# Side-chain changes in a minibinder against Alr2696

The target was the Alr2696 protein from Nostocales.

Target sequence: MEKKHIVICGSMSNYEEMLKYQNILIKNNIPCLVPENEGELIKHLSRDEFNEFKRKVSKRHFEEIINNNVFAILVVNPTKNYIPNYIGANTFAEIAIAFYKQRQIFLLYDIYEGFKDELIAWDIKPLQGNINSLIEQYNSCIYSKTK

Starting binder sequence: MKFLKGAVDPFQAEIMVERALESIEFLFEKNQGKDKKELFRRARKYLKNNGFSEEEIEEILALFQ

The predicted pose of the binder on its target:
Amino acid sequence: MEKKHIVICGSMSNYEEMLKYQNILIKNNIPCLVPENEGELIKHLSRDEFNEFKRKVSKRHFEEIINNNVFAILVVNPTKNYIPNYIGANTFAEIAIAFYKQRQIFLLYDIYEGFKDELIAWDIKPLQGNINSLIEQYNSCIYSKTK
Amino acid sequence: MKFLKGAVDPFQAEIMVERALESIEFLFEKNQGKDKKELFRRARKYLKNNGFSEEEIEEILALFQ
């Protein structure tokens, strides 16, 4: 039986932190993905080519989130430009897709004020910096399925 | 083909390779008739930026020769 994995989501401005948490999860035997680094692909594209690219890549990213083998998404939402727990529009779209497909959604930090109503109503789980809580919940789920 | 040695499990590696093949195919498709050396340089940098080793990069790029 394949192990369920975690999809890490966040702004590319937080890529180093996403890699840090990917390494932590992998060291705890939790498979996980970080976002694709698209920088070289989008250089020199016309507006139409960029739109085609984003359409294709967005669909692939959503399919990765809703894959039946996904345990949860982990949103890496540190302070950005003095705004605590910041979640941008692209990341919020990924949260919405995960919510619709009933995937678990964890925030590495806390509830972003800008989307508070939705995040609370959707039962989003803030870790408040405690990655061990996620690891414990993952392990509890895995042992539960072996019964 | 053995990718992403020790950093991820085989299922994650398959997803990352599938991403890479699709993305590089797009890069080459949209730049047909342009400088091939530059396209390979860009594809190599993409793969390096996404955590592939030099050996893995050469194996993947060989598919686009």

All structures were computed, and every statement about binding is a prediction drawn from the modelled interface, not a measurement.

## Round 1

Changing binder Val8 to Leu and Arg42 to Lys left predicted binding essentially unchanged, and the starting design was retained. Leu8 rested against target Ile26, which valine had only grazed. Lys42 kept arginine's hydrogen bond to the backbone of target Lys43 but lost that to Glu40, so small effects may have cancelled.

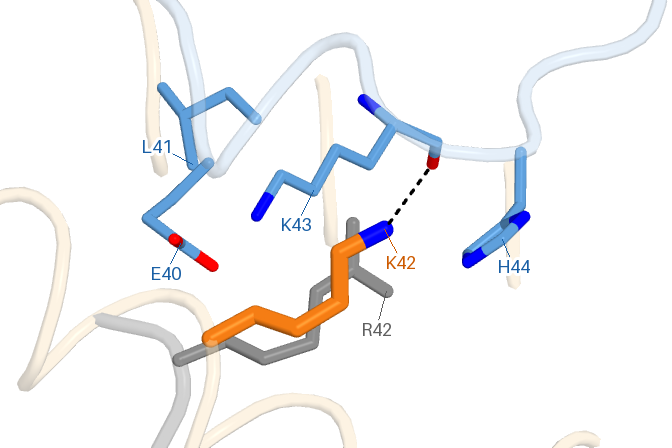
Arg42 to Lys beside target Glu40 and Lys43, with the old side chain gray, the new one orange and target residues blue. The close-ups each come from a single predicted structure, whose polar contacts are dashed; the text counts only contacts that most of the models share.

## Round 2

Replacing binder Phe11 with Thr and Asn50 with Leu brought a large predicted loss, and the binder could not be placed reliably. Phe11 had lain against target Glu2, His5 and Asn69, while Asn50 had hydrogen-bonded to the backbone of target Asn37. Threonine offers less surface and leucine's side chain cannot hydrogen-bond, so either could have contributed.

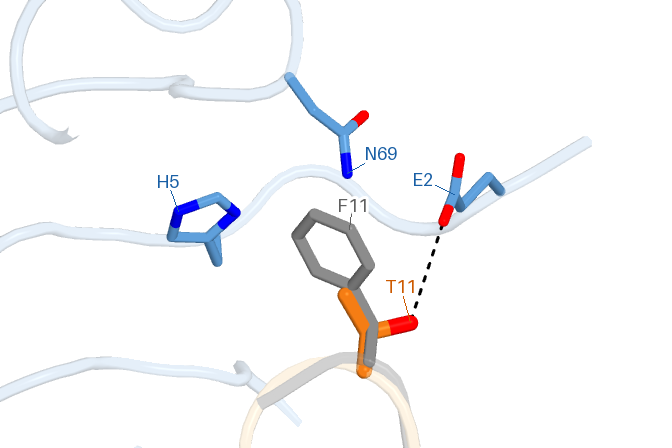
Phe11 to Thr near target Glu2, His5 and Asn69.

## Round 3

With binder Phe11 to Leu and Phe40 to Leu, predicted binding held level, and neither change was kept. Leu11 retained only the contact with target Asn69, and position 40 made no consistent target contact with either side chain. An aromatic ring at position 11 therefore appeared dispensable.

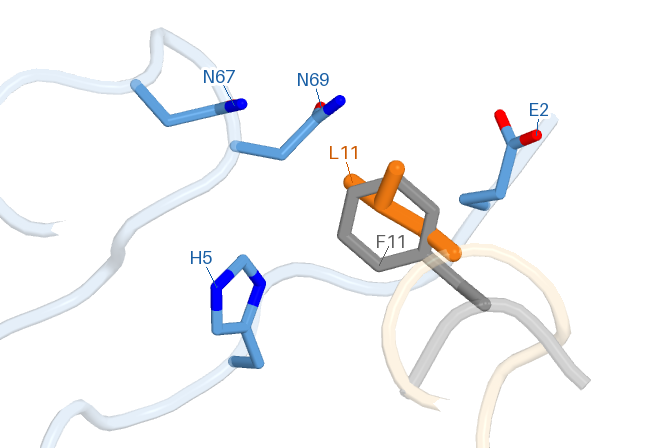
Phe11 to Leu among target Glu2, His5, Asn67 and Asn69.

## Round 4

Binder Phe11 to Leu, paired with Ser23 to Tyr, made predicted binding much weaker and left no dependable pose. Since Leu11 had been tolerated in round 3, suspicion fell on Tyr23. The small serine on the first helix had hydrogen-bonded to target Glu36 and Arg60 beside Leu41, a space probably too tight for a ring.

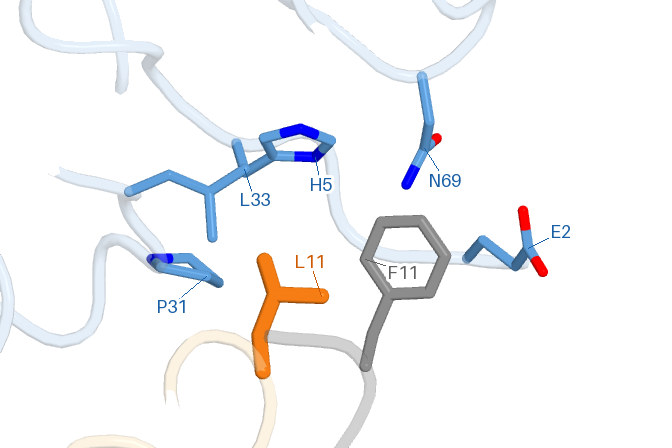
Phe11 to Leu with target Glu2, His5, Pro31, Leu33 and Asn69.

## Round 5

Changing binder Lys45 to Thr and Asn50 to Thr, both on the second helix, was expected to hurt. Thr45 still touched target Glu40 but, being neutral, gave up the salt bridge. Thr50 no longer engaged target Asn37 or its backbone. Either loss could have loosened this helix.

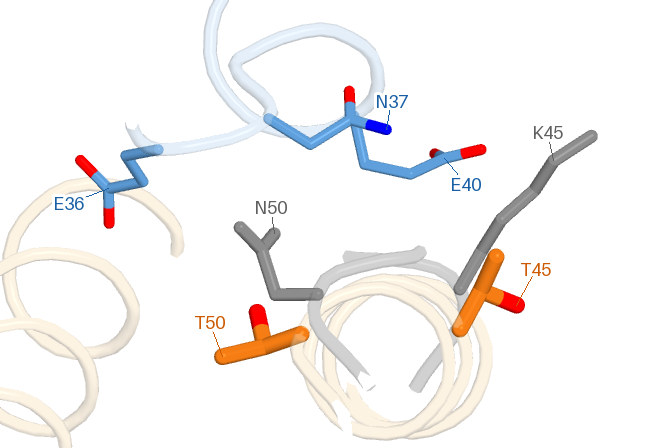
Lys45 to Thr and Asn50 to Thr opposite target Glu36, Asn37 and Glu40.

## Round 6

Binder Phe11 to Ser, Gln12 to Phe, Arg19 to Asp and Phe26 to Trp together reduced predicted binding sharply. No trustworthy pose emerged, leaving only the old contacts as a guide. Arg19 had formed a salt bridge with target Glu64 and a hydrogen bond to the Val34 backbone. An aspartate near target Glu36 and Glu64 would plausibly be repelled, although the other changes also altered interface residues.

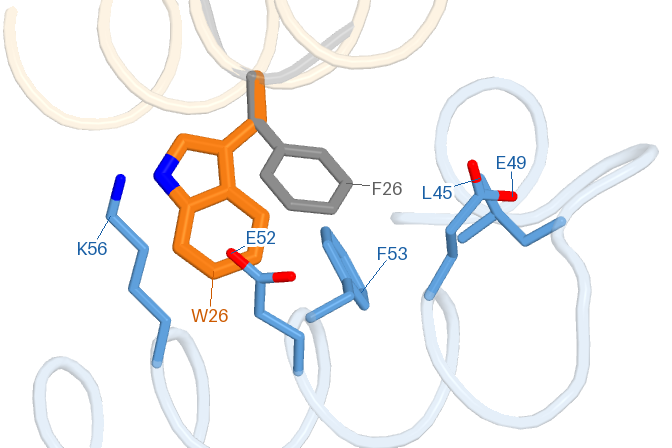
Phe26 to Trp, overlaid on the earlier pose, near target Leu45, Glu52 and Phe53.

## Round 7

A binder carrying Val8 to Met, Ile15 to Thr, Phe26 to Ala and Asn50 to Gln was far less likely to bind, by the model, and its placement was uncertain. Ile15 had leaned on target Leu33 and Glu64, and Phe26 on target Leu45, Glu52 and Phe53. Shrinking both probably stripped useful nonpolar surface from the first helix, while the longer Gln50 may have fitted poorly at target Asn37.

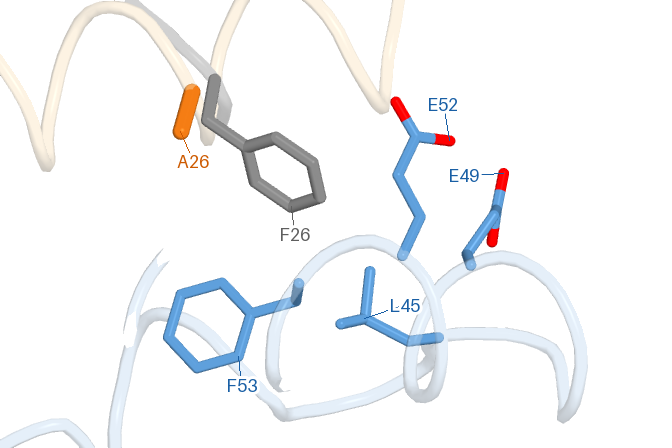
Phe26 to Ala, overlaid on the earlier pose, facing target Leu45, Glu52 and Phe53.

## Round 8

After binder Gln12 to Phe and Arg19 to Lys, predicted binding was weaker. Phe12 lay against target His5 and Pro31 but lost glutamine's contact with Leu33 and its hydrogen bond to the Cys32 backbone. Lys19 preserved the salt bridge to target Glu64 without bonding to the Val34 backbone, suggesting that charge alone did not replace arginine's broad hydrogen-bonding group.

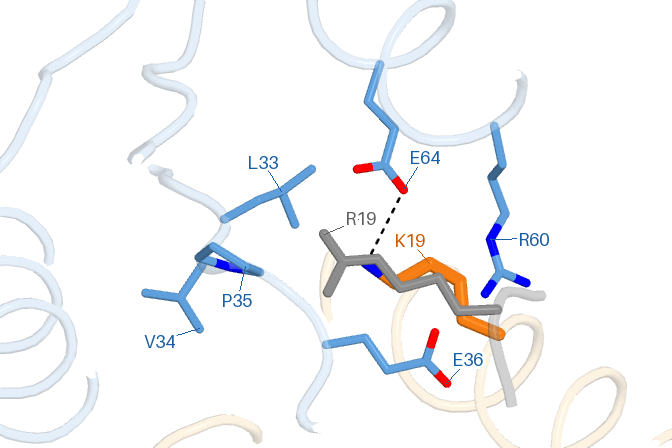
Arg19 to Lys among target Val34, Glu36, Arg60 and Glu64.

## Round 9

Binder Phe11 to Glu, Ser23 to Val, Lys45 to Arg and Asn49 to Asp produced no clear predicted gain or loss and were not retained. Val23 traded serine's hydrogen bonds for nonpolar contact with target Phe53 as well as Leu41, and Asp49 made a backbone hydrogen bond to target Asn37. Perhaps offsetting this, Glu11 sat near the like charge of target Glu2, and Arg45 lacked the salt bridge to target Glu40.

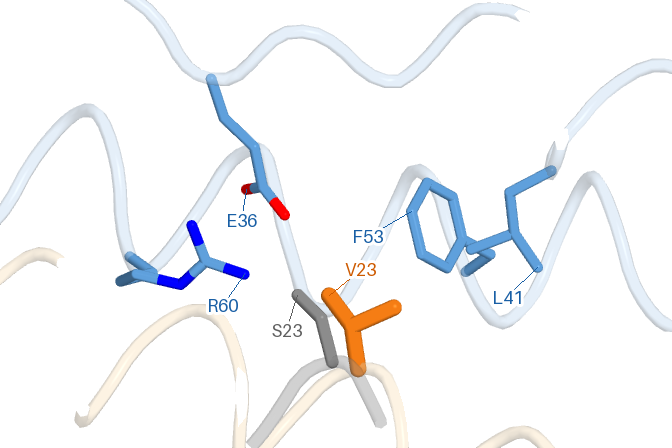
Ser23 to Val amid target Glu36, Leu41, Phe53 and Arg60.

## Round 10

Changing binder Leu27 to Val and Asn50 to Thr caused a steep predicted loss, with no reliable bound arrangement. Leu27 had only brushed target Leu41, so losing the Asn50 bond to target Asn37 was a plausible cause. However, Thr50 had accompanied a milder loss in round 5, so shortening residue 27 may also have mattered.

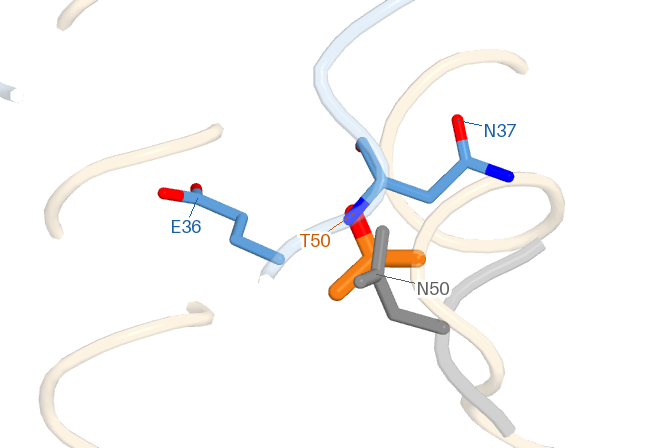
Asn50 to Thr, overlaid on the earlier pose, beside target Glu36 and Asn37.

## Round 11

Binder Gln12 to Asn and Leu27 to Phe improved predicted binding, and this variant replaced the start as the best design so far. Phe27 settled against target Leu41, which leucine had scarcely reached. Asn12 stayed on target Leu33 but gave up the bond to the Cys32 backbone, while binder Arg42 gained a salt bridge to target Glu40. Better coverage of Leu41 was a reasonable explanation, though neither change was tested alone.

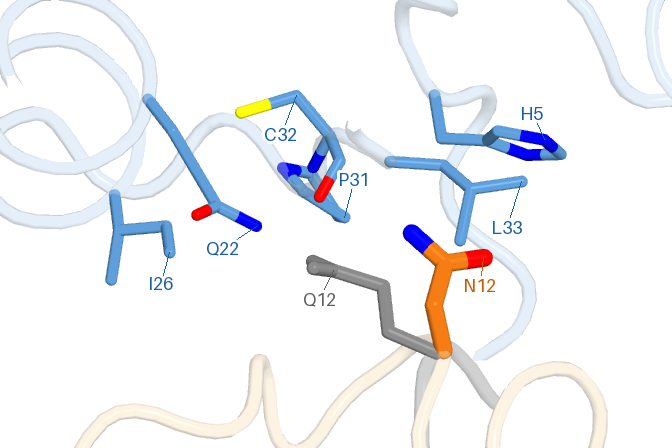
Gln12 to Asn near target His5, Pro31, Cys32 and Leu33.

## Round 12

On this new background, binder Asn12 to Thr, Arg19 to Asn, Phe26 to Asp and Lys30 to Tyr were expected to hurt badly, and the model found no convincing pose. The changes removed the positive charges that had paired with target Glu64 and Glu52. They also put a carboxylate where a ring had met target Glu52 and Phe53, probably a poor match for both.

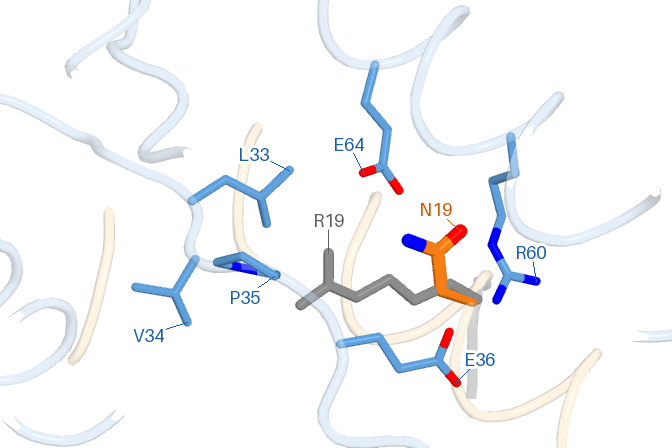
Arg19 to Asn, overlaid on the earlier pose, near target Val34, Arg60 and Glu64.

## Round 13

With binder Gly6 to Gln, Met16 to Ile, Asp35 to Pro and Gly51 to Gln, predicted binding was stronger, and all four entered the best design so far. Both former loop glycines now reached the target: Gln6 made a backbone hydrogen bond to Gln22, and Gln51 rested on Leu19. Binder Ile16 sat against target Leu33, which methionine had hardly touched, whereas Pro35 had no lasting target contact. The broader interface may have explained the gain, but individual contributions were unresolved.

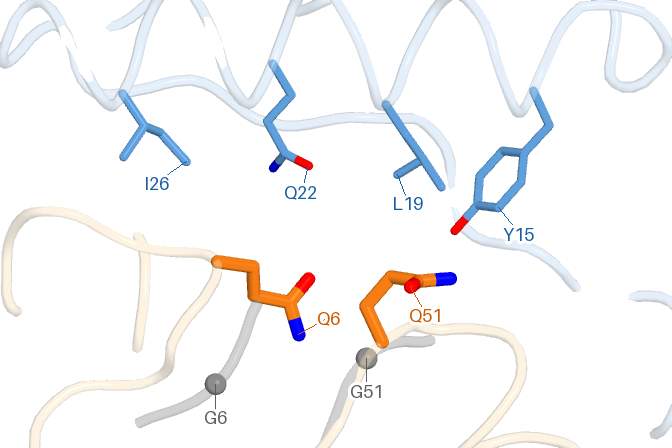
Gly51 to Gln and Gly6 to Gln alongside target Tyr15, Leu19, Gln22 and Ile26.

## Round 14

Binder Arg19 to Asn, Lys45 to His, Asn49 to Leu and Gln51 to Leu greatly reduced predicted binding. Hydrogen bonds replaced the salt bridges from position 19 to target Glu64 and from position 45 to target Glu40, and Asn19 missed the target's Val34 backbone. Both leucines preserved their predecessors' contacts, so the lost charged side chains seemed the likelier cause.

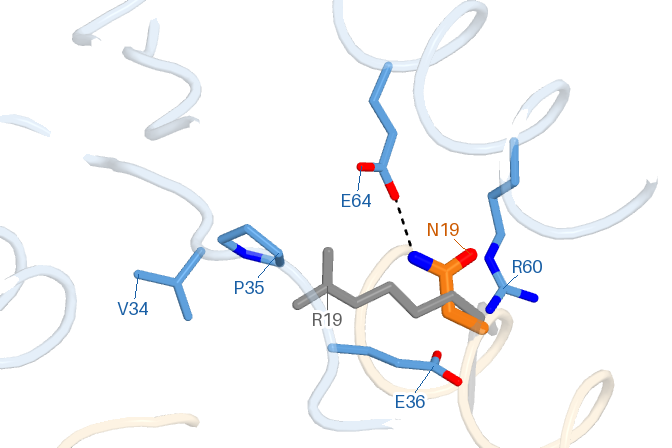
Arg19 to Asn with target Val34, Glu36, Arg60 and Glu64.

## Round 15

Binder Asn12 to Leu, Ser23 to Val, Lys30 to Arg and Gln51 to Val gave a predicted loss. Arg30 and Val51 kept the existing contacts. Leu12 shifted from target Leu33 toward Pro31 and Cys32, and Val23 forfeited the hydrogen bonds to target Glu36 and Arg60. Because Val23 had appeared in the neutral combination of round 9, Leu12 or the altered background may have shared responsibility.

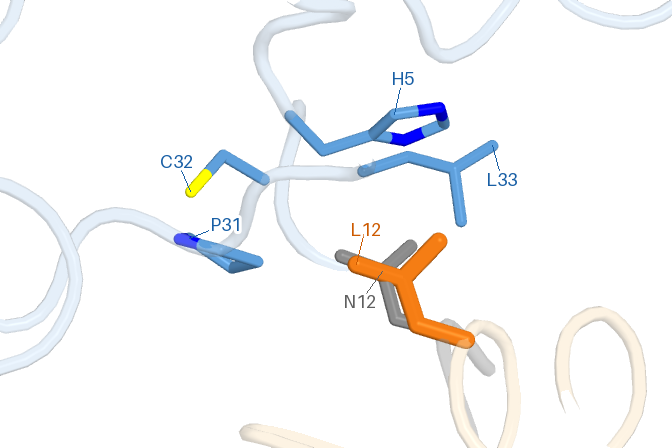
Asn12 to Leu beside target His5, Pro31, Cys32 and Leu33.

## Round 16

Combining binder Phe11 to Leu, Asn12 to Gln, Ser23 to Phe and Phe40 to Leu made predicted binding far weaker. Phe23 touched target Glu36, Phe53, Val57 and Arg60 but could not supply serine's hydrogen bonds. The two leucines had been tolerated in round 3, so a ring at position 23 again looked unfavorable, although Gln12 also undid part of round 11.

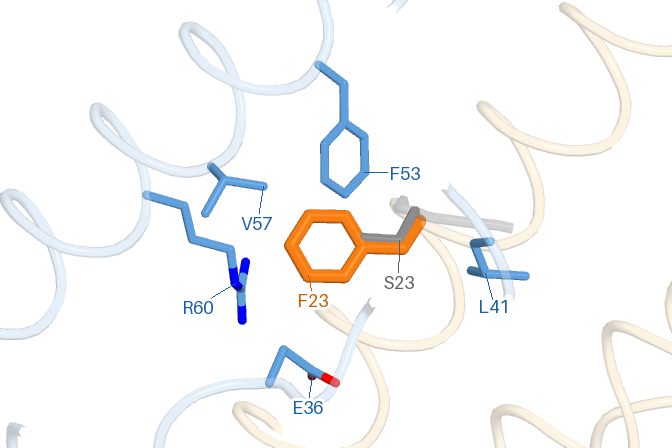
Ser23 to Phe among target Glu36, Phe53, Val57 and Arg60.

## Round 17

Changing binder Arg42 to Tyr and Tyr46 to Arg left predicted binding about the same, and the pair was not carried forward. Tyr42 lay on target His44 in place of arginine's polar links to Glu40 and Lys43. Arg46 stayed against target Leu41 and formed salt bridges with Glu36 and Glu38, so a new positive charge along this acidic stretch may have compensated.

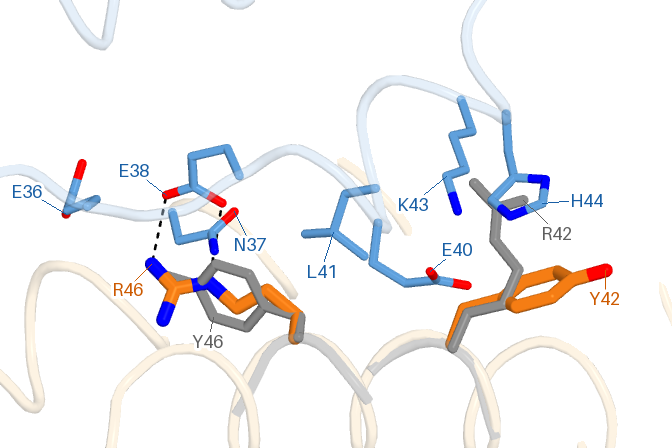
Tyr46 to Arg and Arg42 to Tyr along target Glu36, Glu38, Glu40 and His44.

## Round 18

Binder Phe11 to Tyr, Ile15 to Trp, Glu22 to Trp and Tyr46 to Asn were expected neither to help nor to hurt, and were not kept. Tyr11 hydrogen-bonded to the backbone of target Lys3, and Trp15 to target Glu64. Trp22 exchanged a salt bridge with target Arg60 for contact with Phe53 and Lys56, while Asn46 lost the bond to target Glu36. The gains and losses apparently balanced.

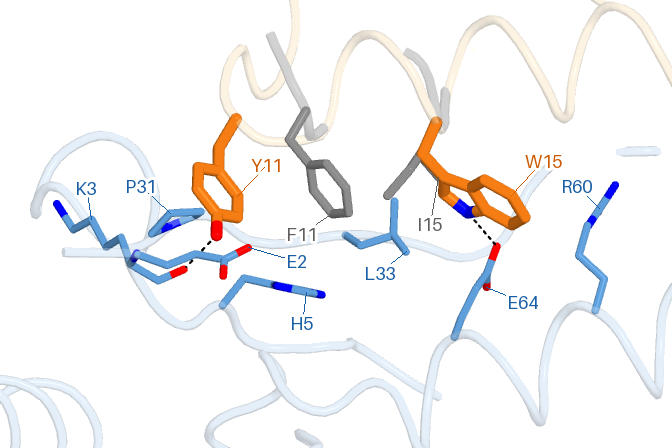
Phe11 to Tyr and Ile15 to Trp near target Lys3, Leu33 and Glu64, with the old binder overlaid on the new pose.

## The resulting design and what the predictions favor

The best design overall came from round 13 and carried Gly6 to Gln, Gln12 to Asn, Met16 to Ile, Leu27 to Phe, Asp35 to Pro and Gly51 to Gln. Its predicted binding was far stronger than that of the start, and its interface was modelled with confidence.

Final binder sequence: MKFLKQAVDPFNAEIIVERALESIEFFFEKNQGKPKKELFRRARKYLKNNQFSEEEIEEILALFQ

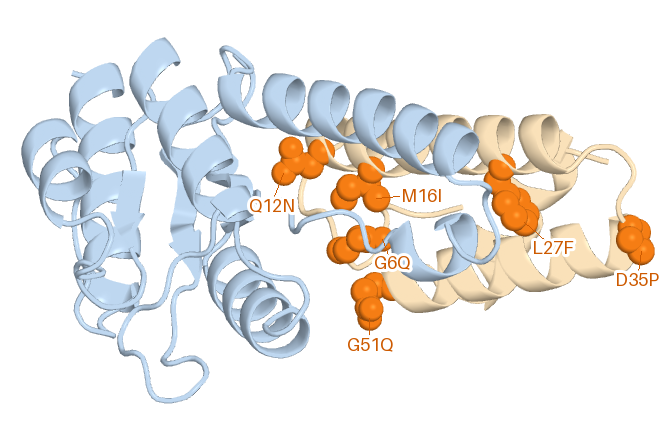
The final complex, with the target pale blue, the binder pale orange and side chains that differ from the start as orange spheres.

Because changes always came in groups, preferences at single positions remained inferences. On the binder's first helix, the predictions favored a polar center: Arg19 to reach target Glu64 and the Val34 backbone, and a small residue at 23, preferably serine, beside target Glu36 and Arg60. They favored close packing on either side, with binder Asn12, Ile15 and Ile16 on target Leu33, Phe26 on target Phe53, and Phe27 on target Leu41.

Elsewhere, the predictions favored binder Asn50 at the backbone of target Asn37, positive side chains such as Lys45 facing the acidic stretch around target Glu40, and loop glutamines at 6 and 51 reaching target Gln22 and Leu19. Binder positions 11, 42 and 46 accepted several alternatives in combination. The changes to avoid were an aromatic ring at 23 and replacement of Arg19, Phe26 or Asn50, since every variant containing one of them was predicted to bind more weakly.